# Mutating a minibinder against a CarD-like protein

The surface covered by the binder consisted mainly of β-strands, with adjoining loops and part of a helix, and it mixed nonpolar side chains with charged ones. It belonged to a CarD-like/TRCF RNAP-interacting domain-containing protein from Lachnospiraceae, possibly represented here by just one domain.

Target sequence: MKTYHIGEKVVHCPEGVCEVEDICQIEMNKIKKYYYRLKPIQSNVKVVYIPIDKIEMHVRPLKTKQELEKIFCIEPEEQLICYRNPQKRMDIQNQAVREDDAVMLIQLIKMYRRKRQKNHISLGDARWLKEAECYLFSEMSEVLECDYNFLLQCAQYNQKIECA

Starting binder, 80 residues: MPRSIAEALAEDADLILKADDAIVLRLPDRTLTFRFDARLRGDPRVRSLRRLIAEGAISPEELVASLDYLFAHGRIEEER

In silico complex, binder last:
């Protein structure tokens, strides 16, 4: 069983990079259970509690700098399909987050940010975009040691990143 | 559908506290979302919970009490 220490960074799906803030006990119906308390660093989510014996099912280690640099450079393909049916589109987008499909995520994020410069995008897509950005770019910001909003700007305007 | 939040958590649900928006329980096969809707907006217990979530400080005891209350009075959305 993998144990995590207070102060350690992990990636929670779908909340993005979290710091292990505490290990605490919660008593429910006279049953005591231990939880990791995780604090997302970039999300509007304030706290995540995960049972200690299930932590490996819900978090992963951060990707390497080399992996994230390669992902950041991926551009949207011309045949990237954006379905007109809102429910099917949202299902596909949410699946990309659940499955950590970084190739799909970076392409969609770049597409939506660039599309939004010229045209309105739907409220549902805008909400998904904010969550997807948080998931992927909180990790990029942490690992590449670059400002979160700077990275998003670079992705939007197709600018190179020079982090140190 | 579990009878109480305690039953859901005993089945190893993840508990996610979103800012002012919701409490989310992730079960192995589905996600349950308890949203703070207009019906509950004026409720003192819900107001207190939302303040503690917004401040990033909620104790385990306050969490348990709030979960039981929300399960009894909240609107539950289910997602596969």
């Amino acid at each position: 069983m993998k144990t995590y220490h207070i102060g350690e960074k992990v990636v929670h799906c779908p909340e993005g990079v979290c710091e292990v803030e505490d290990i605490c006990q919660i008593e429910m119906n006279k049953i005591k259970k231990y939880y990791y308390r995780l604090k997302p660093i970039q999300s509007n989510v304030k706290v995540v509690y995960i049972p200690i014996d299930k932590i490996e099912m819900h978090v992963r280690p951060l990707k390497t700098k080399q992996e994230l640099e390669k992902i950041f450079c991926i551009e949207p393909e011309e045949q990237l399909i954006c379905y007109r049916n809102p429910q099917k589109r949202m299902d596909i987008q949410n699946q990309a987050v659940r499955e950590d499909d970084a190739v799909m995520l970076i392409q969609l994020i770049k597409m939506y940010r660039r599309k939004r410069q010229k045209n309105h995008i739907s409220l549902g897509d805008a909400r998904w975009l904010k969550e997807a950005e948080c998931y992927l770019f909180s990790e990029m910001s942490e690992v590449l040691e670059c400002d979160y909003n700077f990275l998003l700007q670079c992705a939007q305007y197709n600018q190179k990143i020079e982090c140190a | 559908m579990p009878r109480s939040i305690a039953e859901a958590l005993a089945e190893d649900a993840d508990l996610i506290l979103k800012a002012d928006d919701a409490i989310v329980l992730r079960l192995p096969d589905r996600t349950l979302t308890f949203r703070f809707d207009a019906r509950l907006r004026g409720d003192p217990r819900v107001r207190s919970l939302r303040r503690l979530i917004a401040e990033g400080a909620i104790s385990p005891e306050e969490l348990v009490a709030s979960l039981d209350y929300l399960f009894a009075h909240g609107r539950i959305e289910e997602e596969r």

All structures, and all judgments of whether binding rose, fell or held steady, were computed rather than measured. Each variant carried mutations in the binder and was compared with the parent sequence, the best design up to that point.

## 1. D12N and A54H

D12N with A54H was predicted to render the binder less potent at binding than the parent sequence. Binder loop residue D12 had formed a salt bridge with target K33 and rested against K54, close to the like-charged D53. A54, in the binder's second helix, had hydrogen-bonded to target K46 through its backbone. The variant could not be placed reliably, so its contacts were unknown, but neutral asparagine cannot form a salt bridge.

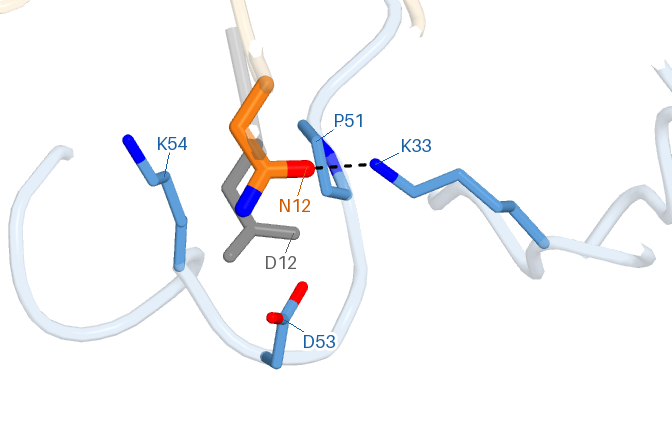
Close-up of D12N, with the old side chain in gray, the new one in orange, and target K33, P51, D53 and K54 in blue. In every panel, a dashed line is a polar contact in that particular model; a bond that most other predictions lack is treated as absent in the text.

## 2. L17Y and V64R

L17Y with V64R seemed, in the models, to disfavor complex formation. L17, in the binder's first strand, had paired its backbone with target K46 and V47, while V64 in the third helix had lain against target M28. No dependable complex emerged. Tyrosine may have crowded the strand pairing, or arginine may have suited the nonpolar methionine poorly.

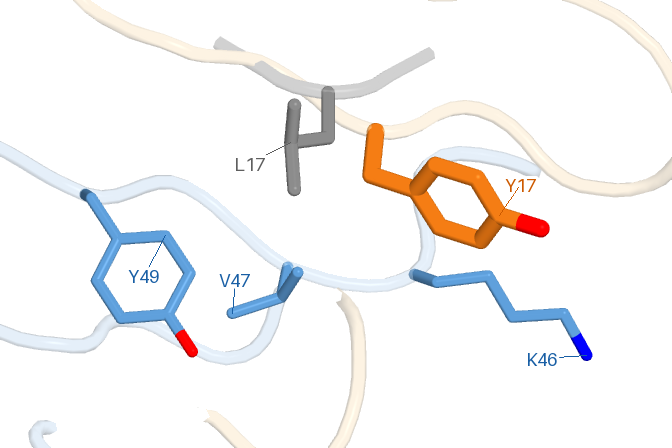
L17Y beside target K46, V47 and Y49.

## 3. A6G and L17S

The A6G/L17S variant showed poorer predicted binding. A6, in the binder's first helix, had touched target M28, and the side chain of binder L17 had met target V47. The new binding mode was uncertain, but both mutations removed nonpolar surface, and glycine also tends to destabilize helices.

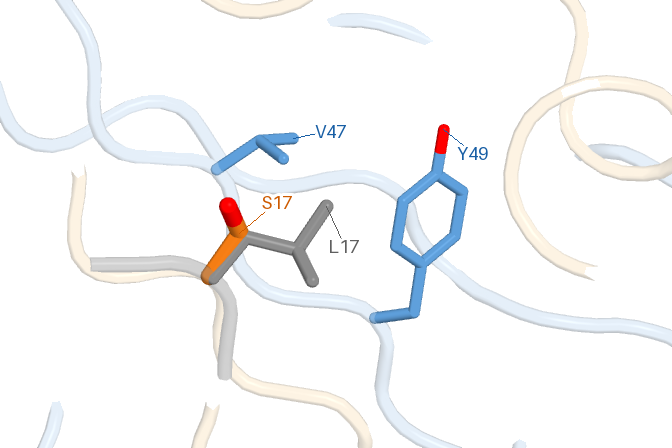
L17S with target V47 and Y49.

## 4. I53Y, A54Q and P60Y

Together, I53Y, A54Q and P60Y were expected to make the binder less potent. In the binder's second helix, I53 had grazed target K46 and A54 had hydrogen-bonded to it, while P60 in the third helix had rested on target I26. Three larger side chains may have been too much to accommodate, although no reliable structure was available to show this.

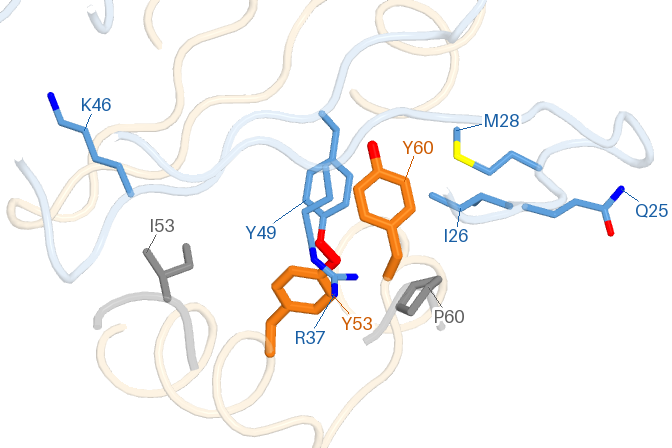
P60Y and I53Y among target Q25, I26, M28, R37, K46 and Y49.

## 5. L17R and G56P

L17R with G56P appeared to disfavor the modelled complex and left its geometry unresolved. Arginine replaced the leucine on target V47 and brought a positive charge near target K46. Binder G56 had made no lasting target contact, but proline could have strained its loop. Every replacement of L17 had accompanied a decline, though always alongside another mutation.

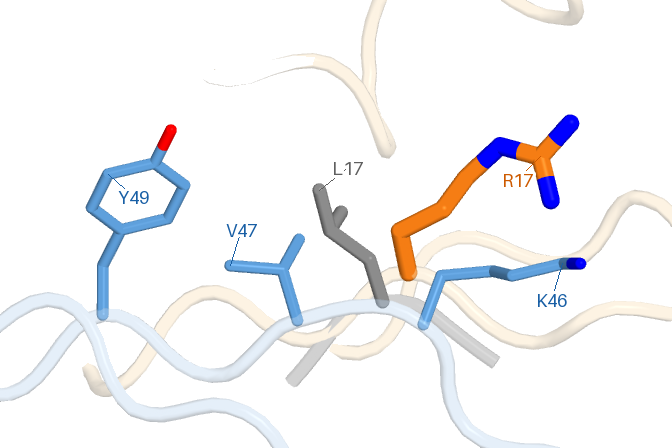
L17R near target K46, V47 and Y49.

## 6. A6S and D12T

The A6S/D12T variant bound more poorly in the predictions, without settling into a clear orientation. Serine put a hydroxyl where binder A6 had met target M28. Threonine, like asparagine earlier, removed the charge that paired with target K33, which suggested, without proving, that an acid was useful at binder position 12.

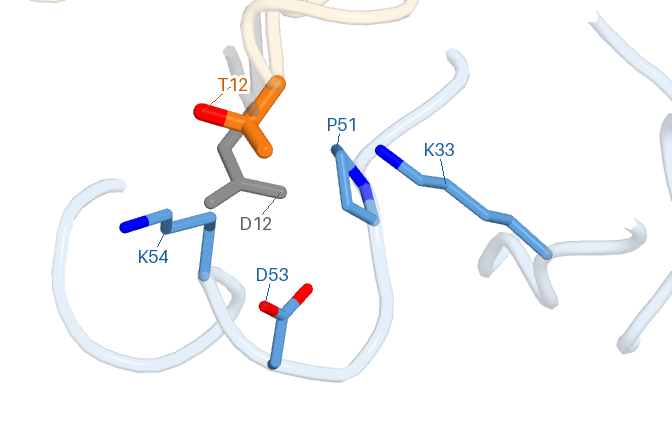
D12T with target K33, P51, D53 and K54.

## 7. R26K, I58F and L63V

R26K, I58F and L63V together lowered the binder's predicted potency. R26, in the binder's second strand, had hydrogen-bonded to the backbone of target C13. Binder loop residue I58 had brushed target Y49, against which L63 of the third helix had nestled. No trustworthy complex was obtained. Lysine offers fewer hydrogen-bond donors than arginine, and valine may have been too short to reach the ring.

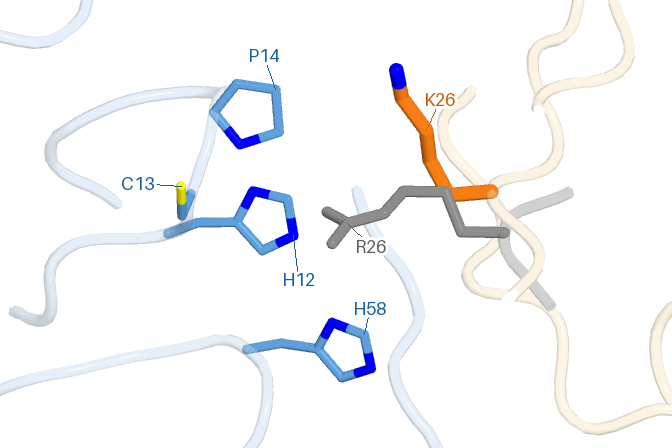
R26K beside target H12, C13, P14 and H58.

## 8. I16M and I53L

I16M with I53L seemed to disfavor complex formation in the calculations. Binder I16 had sat against target V45 and V48, whereas I53 had only skimmed target K46. Both replacements were nonpolar, yet the binder's placement became uncertain. The old contacts did not explain this, though β-branched isoleucine generally suits a strand better than methionine does.

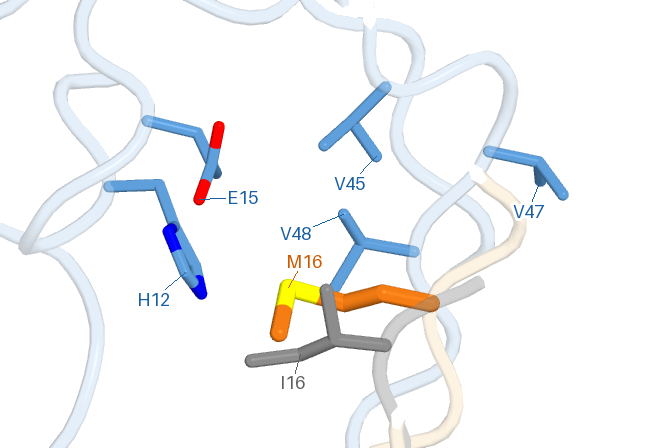
I16M among target H12, E15, V45, V47 and V48.

## 9. A19P and E79D

The A19P/E79D variant showed weaker computed binding and no well-defined complex. A19, in the loop after the binder's first strand, had touched target N44 and shared a backbone hydrogen bond with it. Proline lacks an amide hydrogen and restricts the backbone, so it may have disturbed this pairing. E79, in the binder's last strand, had no persistent target contact.

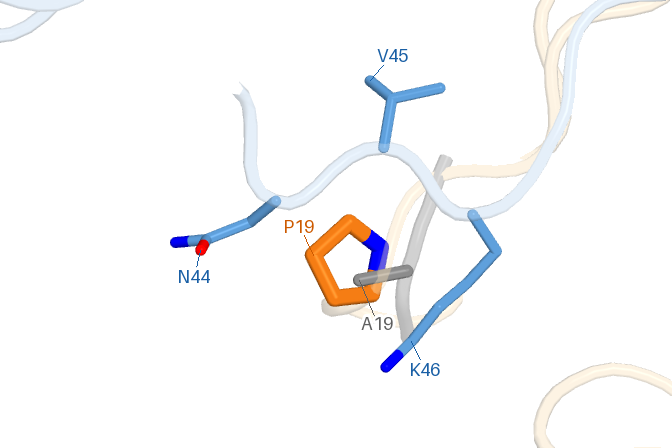
A19P next to target N44, V45 and K46.

## 10. L9S and A19N

L9S with A19N was predicted to leave the binder less potent. L9, in the binder's first helix, had covered target M28 and hydrogen-bonded to K33 through its backbone. Serine offered little nonpolar surface in its place, while asparagine added bulk beside target N44. Without a credible binding mode, either mutation could have been responsible.

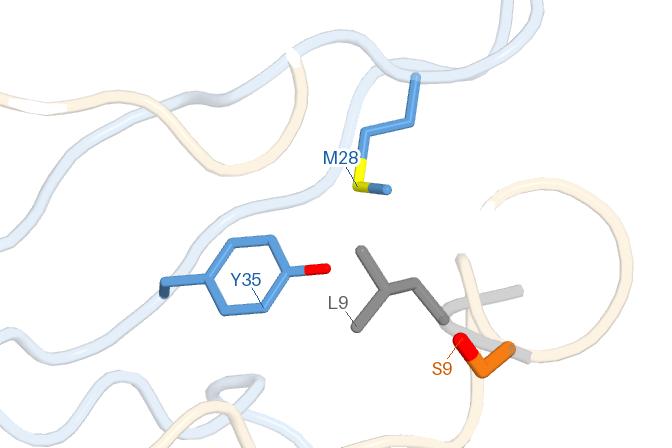
L9S with target M28 and Y35.

## 11. L9D, L15V and A19L

L9D, L15V and A19L jointly appeared to disfavor the computed complex, whose structure remained unclear. Aspartate put a charge where leucine had met target M28. Valine shortened binder L15, which had engaged target Y49 through both backbone and side chain. Leucine enlarged binder position 19, where all three replacements for alanine had now accompanied declines, hinting at limited room.

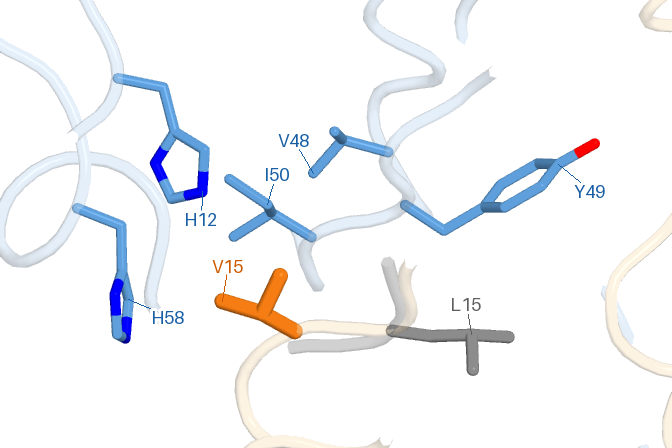
L15V near target H12, V48, Y49, I50 and H58.

## 12. D14I and R47E

The D14I/R47E variant showed far better predicted binding and became the parent sequence. D14, in the binder's first strand, had lain against target I50 and H58 and hydrogen-bonded to the histidine. Isoleucine gave up that bond but kept both neighbors, plausibly sparing the cost of burying a charge beside I50.

Elsewhere, binder I5 gained contact with target M28, R26 formed a salt bridge with target E15, and the G56 backbone hydrogen-bonded to target R37. Position 47, in the binder's second helix, had no stable target contact before or after, but its charge reversal may still have contributed.

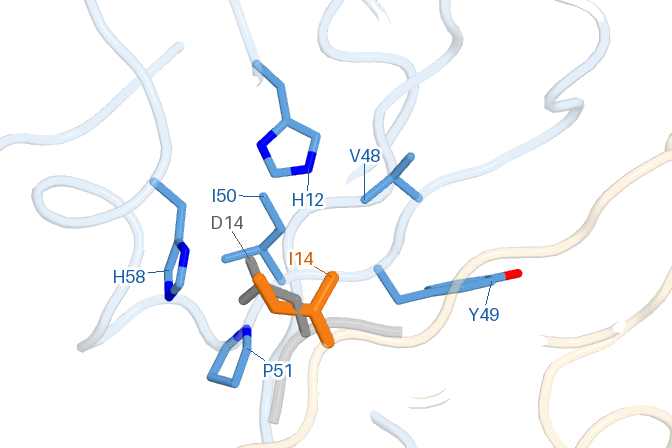
D14I among target H12, V48, Y49, I50, P51 and H58.

## 13. I14Y, I53T and I58F

I14Y, I53T and I58F were predicted to render the binder far less potent, and were discarded. Binder Y14 reached target V48 as well as I50 and H58, and F58 settled against target Y49, but T53 only grazed target K46, on which isoleucine had rested in the parent sequence.

Binder L9 and A10 gained backbone hydrogen bonds to target Y35 and K33, respectively, and P60 met target I26. However, binder I5 left target M28, and R26 lost its bonds to target C13 and E15. The bulky rings may have gained local contact at the expense of the wider fit.

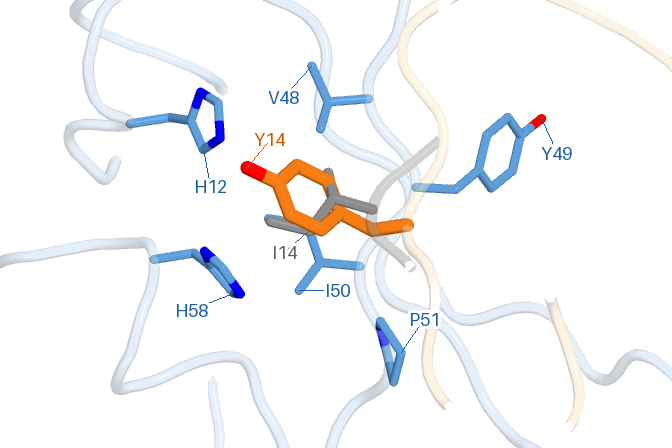
I14Y with target H12, V48, Y49, I50, P51 and H58.

## 14. K18R and S48Q

K18R with S48Q seemed to leave modelled complex formation essentially unaffected, so the parent sequence was retained. K18, in the binder's first strand, had leaned on target V45, whereas arginine made only glancing contact with N44 and V45. Position 48, in the binder's second helix, engaged the target with neither residue. Preserving the charge at the strand's end may have made the exchange tolerable.

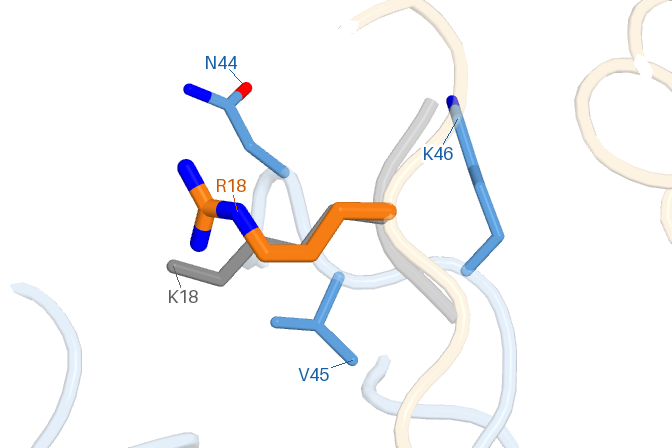
K18R beside target N44, V45 and K46.

## 15. I14S and L63M

The I14S/L63M variant showed better computed binding and was carried forward. Binder S14 kept contact with target I50 but not H58, and M63 lay against target I26 instead of Y49.

The binder also shifted. Its A10 backbone hydrogen-bonded to target K33, I16 exchanged target V45 for E15, and L17 lost its backbone bond to target K46. Binder K18 left V45 and approached the like-charged K46. These mixed changes did not readily explain the gain, but they suggested that position 14 could accept a small, uncharged polar residue.

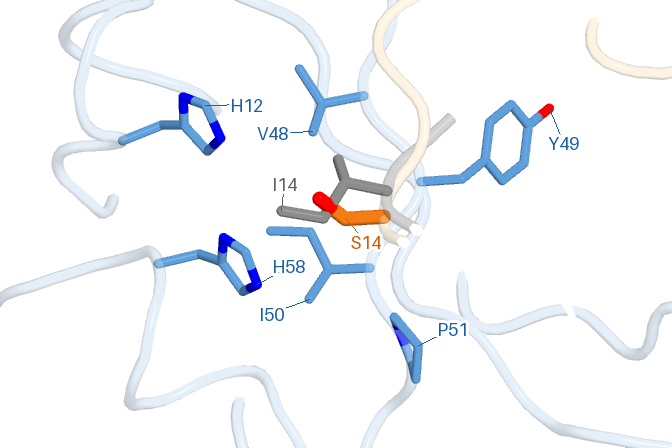
I14S near target H12, V48, Y49, I50, P51 and H58.

## 16. S14I, V46A and M63L

S14I, V46A and M63L were predicted to render the binder more potent, and all were kept. Binder I14 again touched target I50 and H58, while L63 spanned target I26 and Y49. As the binder shifted again, L15 met target Y35, I16 returned from target E15 to V45, and L17 regained its backbone bond to target K46. Binder L9 lost contact with target Y35, and A10 lost its bond to target K33.

Because two mutations were reversions, this sequence differed from variant 12 only by V46A, which pointed to alanine as the source of its advantage. Position 46 made no sustained target contact, so any effect was presumably indirect, perhaps through the stability or packing of the binder's second helix.

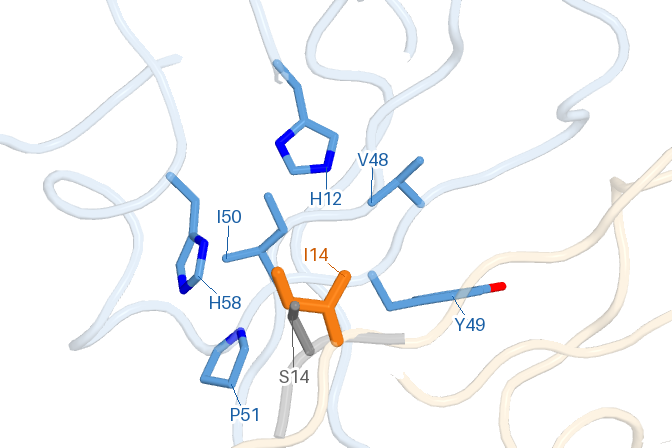
S14I among target H12, V48, Y49, I50, P51 and H58.

## The final design and what the predictions favored

Variant 16 was the best overall. It differed from the start by D14I, V46A and R47E, had far better predicted binding, and formed a confidently modelled interface.

Final sequence: MPRSIAEALAEDAILILKADDAIVLRLPDRTLTFRFDARLRGDPRAESLRRLIAEGAISPEELVASLDYLFAHGRIEEER

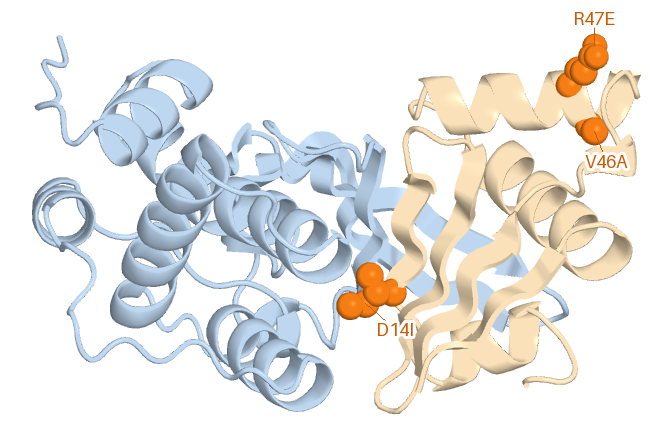
The whole final complex, with the target in pale blue, the binder in pale orange, and side chains that differ from the start as orange spheres.

The predictions favored a binder strand paired with the target's backbone, through L15 to target Y49, L17 to K46 and V47, and A19 to N44. Its side chains were nonpolar: L15 and L17 on target Y49, I16 on V45 and V48, and a small alanine at position 19. Position 14, facing target I50 and H58, fared best in designs with an uncharged residue of modest size, isoleucine or serine, rather than aspartate or tyrosine.

The binder's helices supplied further nonpolar contact, with I5, A6, L9, V64 and L67 around target M28 and L63 across target I26 and Y49. Charges were complementary, with binder D12 facing target K33 and K54 and binder R26 facing target E15. Away from the interface, the models preferred alanine to valine at binder position 46.

Since mutations were always combined, the cautions were tentative. The predictions favored avoiding polar or charged residues against target M28, loss of the acid at binder position 12, replacement of binder L17 or A19, and added aromatic bulk at the interface.